Scientist: The target is the RNA-binding protein Hfq from Desulforudis audaxviator: MSKTQINLQDAFLNQLRKENIPVTIFLVNGFQLKGAVRGFDNFTVILESDGKQLMVYKHAISTVSPSRPVNTSATPEHRNVGQ

The starting antibody Fv, numbered sequentially along each chain (H: and L:, with target residues unprefixed), is: VH: EVQLVQSGAEVKKPGASVKVSCKASGYDLSYSILHWVRQAPGQGLEWIGYILPALGRATYRRKFQGRVTMTADTSTSTVYMELSSLRSEDTAVYYCARESDSNFALDYWGQGTLVTVSS VL: DVQVTQSPSSLSASVGDRVTITCRSSQSLNFLGLKNQLSWYLHKPGKAPQLLIYEASKRASGVPDRFSGSGSGTDFTLTISSLQPEDFATYYCQQGISKLRTFGQGTKVEIK

All structures and binding outcomes here are computed predictions, not measurements.

The first round is L:L32->Y, at a CDR-L1 leucine resting on L33. What would you anticipate?

Colleague: Essentially no change in predicted binding. Tyrosine keeps L33 and reaches L54 without evident benefit, so the start remains the working design.

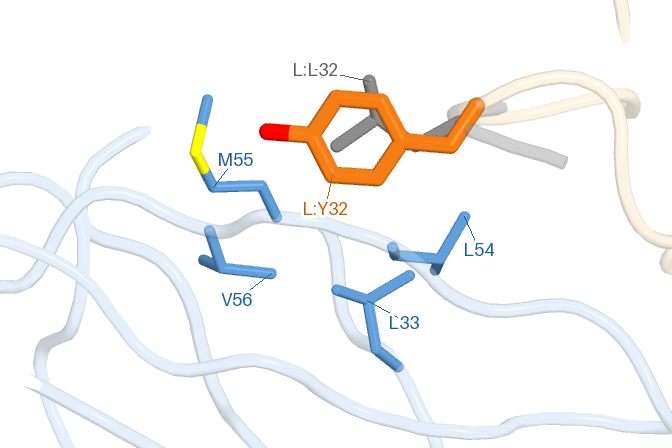
L:L32->Y near L33, L54, M55 and V56, with the old side chain gray, the new one orange and target residues blue. Dashes in these pictures mark polar contacts in a single prediction; only those that persist from model to model count as bonds in the text.

Scientist: L:Q27 in CDR-L1 only grazes F31. Does L:Q27->F gain or lose affinity?

Colleague: It gains predicted affinity and becomes the working design. Phenylalanine settles against F31, probably giving that aromatic ring a better partner than a polar amide. The L:G33 backbone also gains a hydrogen bond to K52.

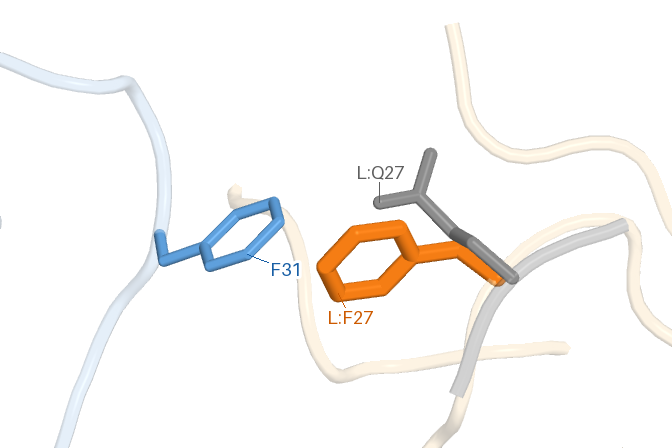
L:Q27->F beside target F31.

Scientist: H:N103 in CDR-H3 brushes K34, while L:K99 in CDR-L3 lies against F26 and G30, bonding backbone to backbone with G30. Does H:N103->Y + L:K99->G enhance binding?

Colleague: No, it reduces predicted binding and is dropped. Tyrosine still only brushes K34, while glycine loses the lysine's contacts and just skims Q32. That loss is the likelier cause, though this round cannot separate the replacements.

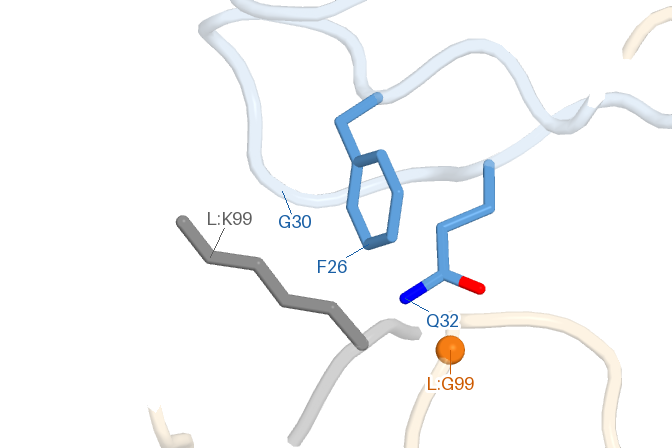
L:K99->G with F26, G30 and Q32.

Scientist: H:L52 in CDR-H2 leans on F26. What would you expect from H:L52->I?

Colleague: A predicted decline, so leucine stays. Isoleucine still meets F26. Its branching near the backbone may fit less comfortably, but the contacts give no clear explanation.

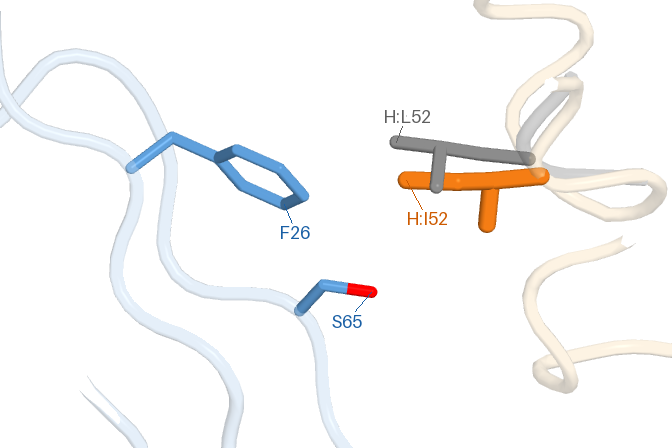
H:L52->I with F26 and S65.

Scientist: H:S100 in CDR-H3 lightly touches K34, and L:L34 in CDR-L1 sits against S49 and L54. Does H:S100->W + L:L34->N gain or lose affinity?

Colleague: It loses a great deal of predicted affinity, and neither replacement is kept. The complex cannot be placed reliably, so new contacts are unknown. Crowding by tryptophan or loss of leucine's nonpolar surface could be responsible.

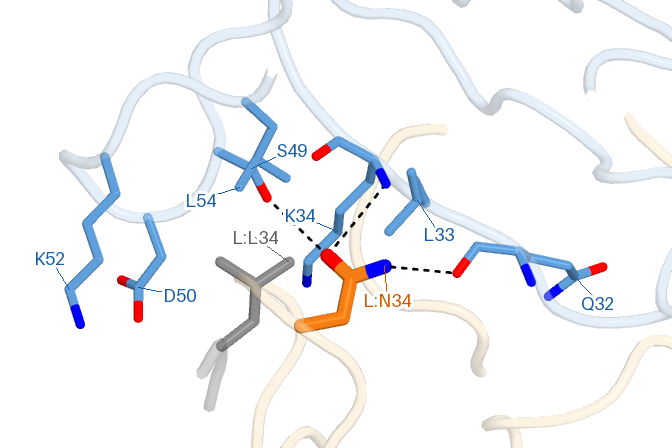
L:L34->N amid target residues including L33, S49, K52 and L54.

Scientist: In CDR-L3, L:S98 touches F31 and bonds through its backbone to Q32, next to L:K99 on F26 and G30. Does L:S98->T + L:K99->Q enhance binding?

Colleague: Yes, predicted binding improves, and both join the working design. Threonine preserves serine's contacts. Glutamine keeps lysine's, adds packing against F31 and Q32, and hydrogen-bonds to the backbones of L27 and F31. Its amide can both donate and accept hydrogen bonds, which probably suits this exposed backbone, though the gain belongs to the pair.

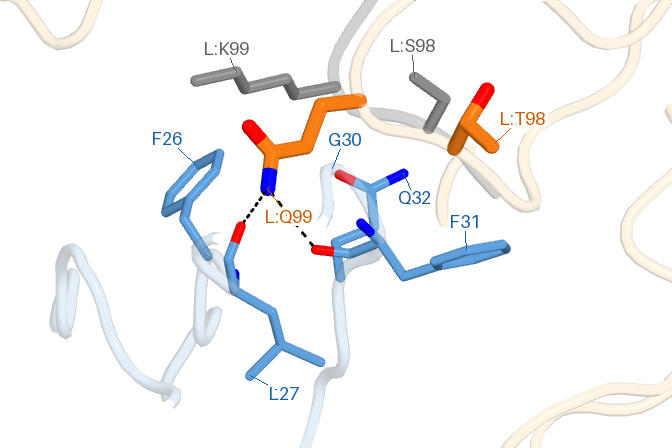
L:S98->T + L:K99->Q with F26, L27, G30, F31 and Q32.

Scientist: H:Y31 in CDR-H1 lies along P66 through P69, and L:F31 in CDR-L1 meets the target's F31. What do you anticipate for H:Y31->N + L:F31->D?

Colleague: Essentially no predicted change, so the working design stands. Asparagine retains S67 through P69, while aspartate makes no lasting contact. Neither binder ring appears essential.

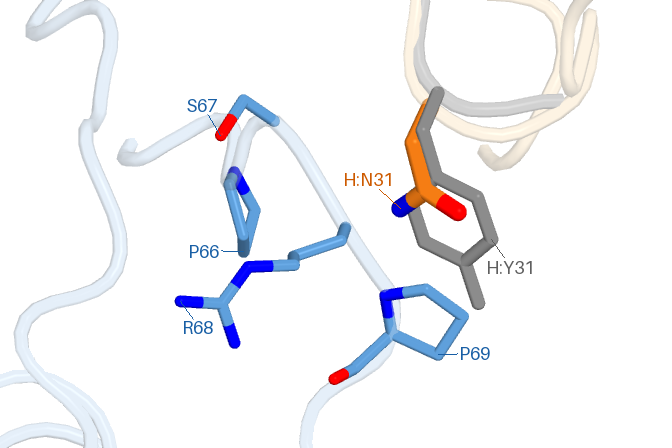
H:Y31->N alongside P66, S67, R68 and P69.

Scientist: L:T98 touches F31, with its backbone bonded to Q32. Does L:T98->W gain or lose affinity?

Colleague: It loses modelled affinity, so threonine remains. Tryptophan spreads over N29, G30 and F31, but the Q32 bond disappears. The bulky ring probably pulls the backbone out of position.

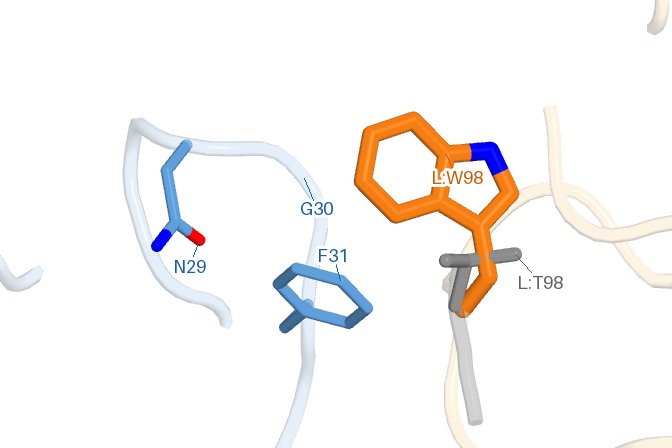
L:T98->W with N29, G30 and F31.

Scientist: Does H:N103->Y alone, at the asparagine brushing K34, enhance binding?

Colleague: No, predicted binding is unaltered, and asparagine stays. Tyrosine hardly engages K34 either. This points further toward L:K99->G as the cause of the earlier decline, although the working design has since changed.

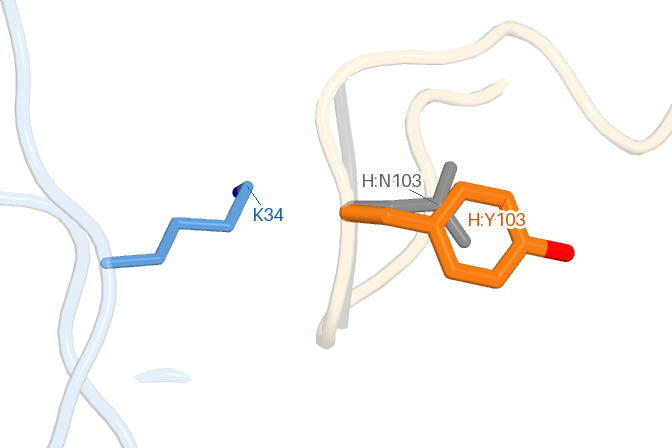
H:N103->Y near K34.

Scientist: L:F31 contacts the target's F31, and L:R101 in CDR-L3 hydrogen-bonds to Q32. What would L:F31->Y + L:R101->T do?

Colleague: Predicted binding hardly moves, and neither is adopted. Tyrosine touches L27, F31 and L33 and hydrogen-bonds to N29, while threonine lets go of Q32. The effects may cancel, or both may be small.

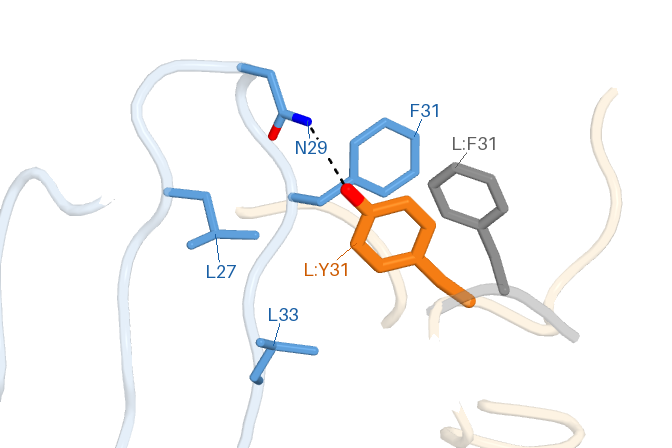
L:F31->Y with target L27, N29, F31 and L33.

Scientist: L:F27 rests on F31, and L:Q99 bonds to the backbones of L27, G30 and F31. Does reverting them, L:F27->Q + L:Q99->K, gain or lose affinity?

Colleague: It loses predicted affinity, so the working design holds. L:Q27 scarcely reaches F31. Lysine keeps F26 and the G30 backbone bond but loses the other two bonds. This supports both earlier gains without showing which position matters more.

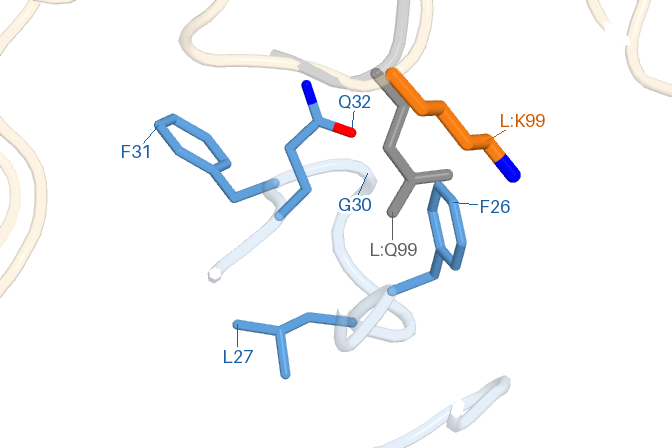
L:Q99->K with F26, L27, G30, F31 and Q32.

Scientist: H:R57 in CDR-H2 hydrogen-bonds to T63, and H:N103 skims K34. Does H:R57->T + H:N103->D enhance binding?

Colleague: No, computed binding is about the same, and the pair is left out. Threonine loses T63, and aspartate stays marginal to K34 despite their opposite charges. The T63 bond seems dispensable, perhaps because water can replace it.

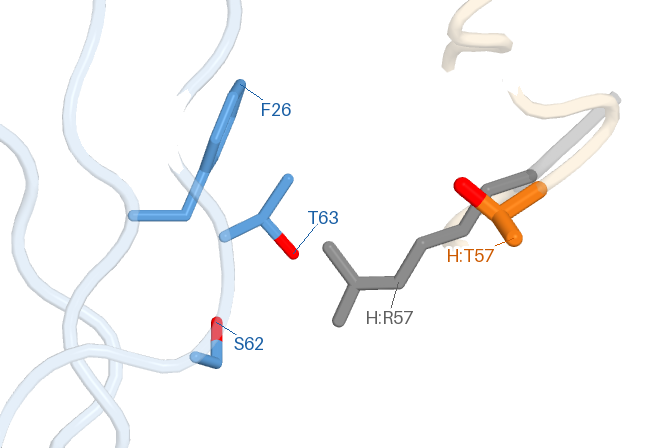
H:R57->T near F26, S62 and T63.

Scientist: What would you expect from L:F31->W, enlarging the ring that meets the target's F31?

Colleague: Essentially no change in predicted binding, so phenylalanine stays. Tryptophan covers L27, F31 and L33, but neighboring leucines rearrange their contacts. With aspartate and tyrosine also tolerated in paired replacements, this position looks permissive.

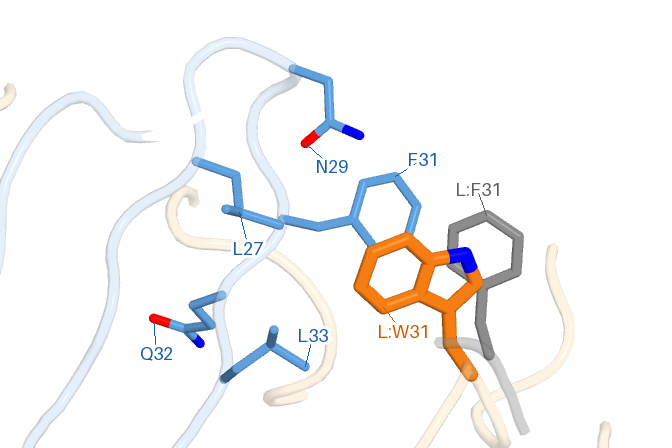
L:F31->W with target L27, N29, F31, Q32 and L33.

Scientist: L:Q99 nestles among F26, G30, F31 and Q32, its amide bonded to target backbone. Does L:Q99->R gain or lose affinity?

Colleague: It loses heavily in the prediction, and glutamine is retained. Arginine touches only G30. Both L:G96 and L:T98 lose their backbone bonds to Q32, and L:I97 leaves F31. The longer, charged side chain probably cannot fit as the amide does and dislodges much of CDR-L3.

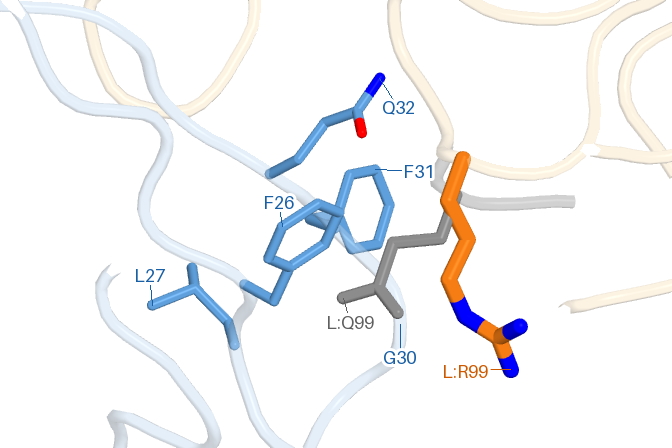
L:Q99->R with F26, L27, G30, F31 and Q32.

Scientist: L:L34 now lies against L33. Does L:L34->Y enhance binding?

Colleague: Yes, predicted binding improves slightly, and tyrosine enters the working design. It lies across S49, K52 and L54, while L:K35 gains a hydrogen bond to S49. A ring with a polar tip may suit this mixed polar and nonpolar patch.

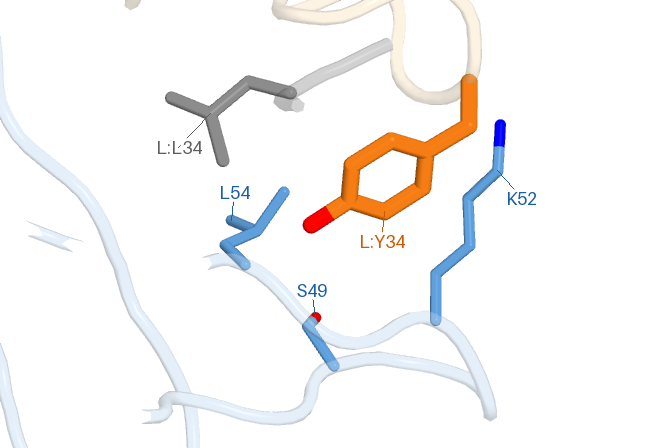
L:L34->Y with S49, K52 and L54, the old binder overlaid on the new pose.

Scientist: H:S30 in CDR-H1 has no stable contact, and L:Y34 covers that patch. What do you anticipate from H:S30->R + L:Y34->L?

Colleague: Essentially no predicted change, so serine and tyrosine stay. Arginine finds no steady partner, and leucine returns to L33. Unless arginine compensates indirectly, tyrosine's advantage looks marginal.

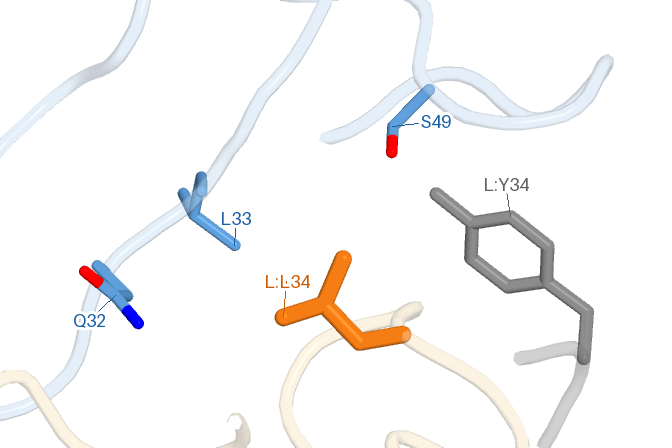
L:Y34->L with Q32, L33 and S49, the old binder overlaid on the new pose.

Scientist: H:I33 in CDR-H1 sits against T24 and F26. Does H:I33->W enhance binding?

Colleague: No, it reduces predicted binding, and isoleucine stays. Tryptophan keeps F26 but loses T24, while H:Y50 and H:L52 both come off F26. One large ring apparently disrupts a cluster of three side chains.

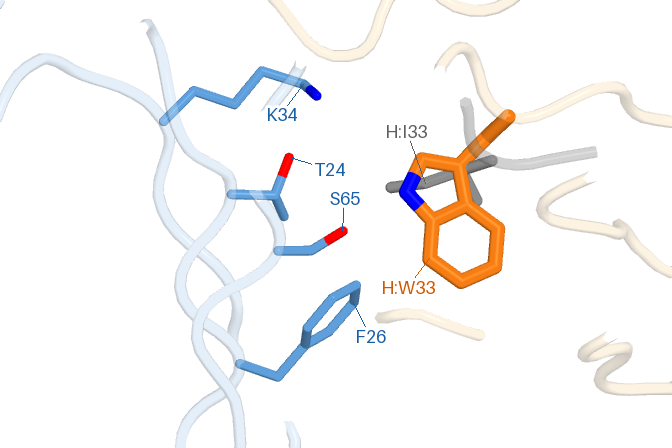
H:I33->W with T24, F26, K34 and S65.

Scientist: Which design is best overall?

Colleague: The one carrying L:Q27->F + L:L34->Y + L:S98->T + L:K99->Q. Its predicted binding is far better than the start's, with moderate confidence in the modelled interface. Its sequence is: VH: EVQLVQSGAEVKKPGASVKVSCKASGYDLSYSILHWVRQAPGQGLEWIGYILPALGRATYRRKFQGRVTMTADTSTSTVYMELSSLRSEDTAVYYCARESDSNFALDYWGQGTLVTVSS VL: DVQVTQSPSSLSASVGDRVTITCRSSFSLNFLGYKNQLSWYLHKPGKAPQLLIYEASKRASGVPDRFSGSGSGTDFTLTISSLQPEDFATYYCQQGITQLRTFGQGTKVEIK

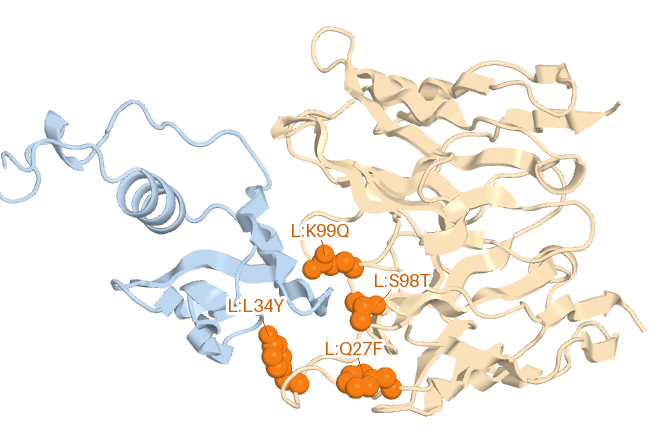
The whole final complex, with the target pale blue, the binder pale orange and side chains differing from the start as orange spheres.

Scientist: What does this target want from a binder?

Colleague: The predictions favor a close fit to the strand residues from F26 to Q32. That means glutamine at L:99 to hydrogen-bond with target backbone, a small residue such as threonine at L:98 that preserves the backbone bond to Q32, and phenylalanine at L:27 against F31. Around F26, they favor keeping the medium-sized nonpolar H:I33 and H:L52 alongside H:Y50. Tyrosine at L:34 offers a slight edge at most. H:E99 forms a salt bridge with K34 and H:F104 covers Q32 through K34, though no round tests either.

The predictions disfavor arginine at L:99, probably glycine there too, tryptophan at L:98 or H:33, isoleucine at H:52, and the pair H:S100->W + L:L34->N. Extra contacts at L:31 bring no clear return, and added bulk is best avoided wherever it disturbs the CDR-L3 backbone bonds or the packing around F26.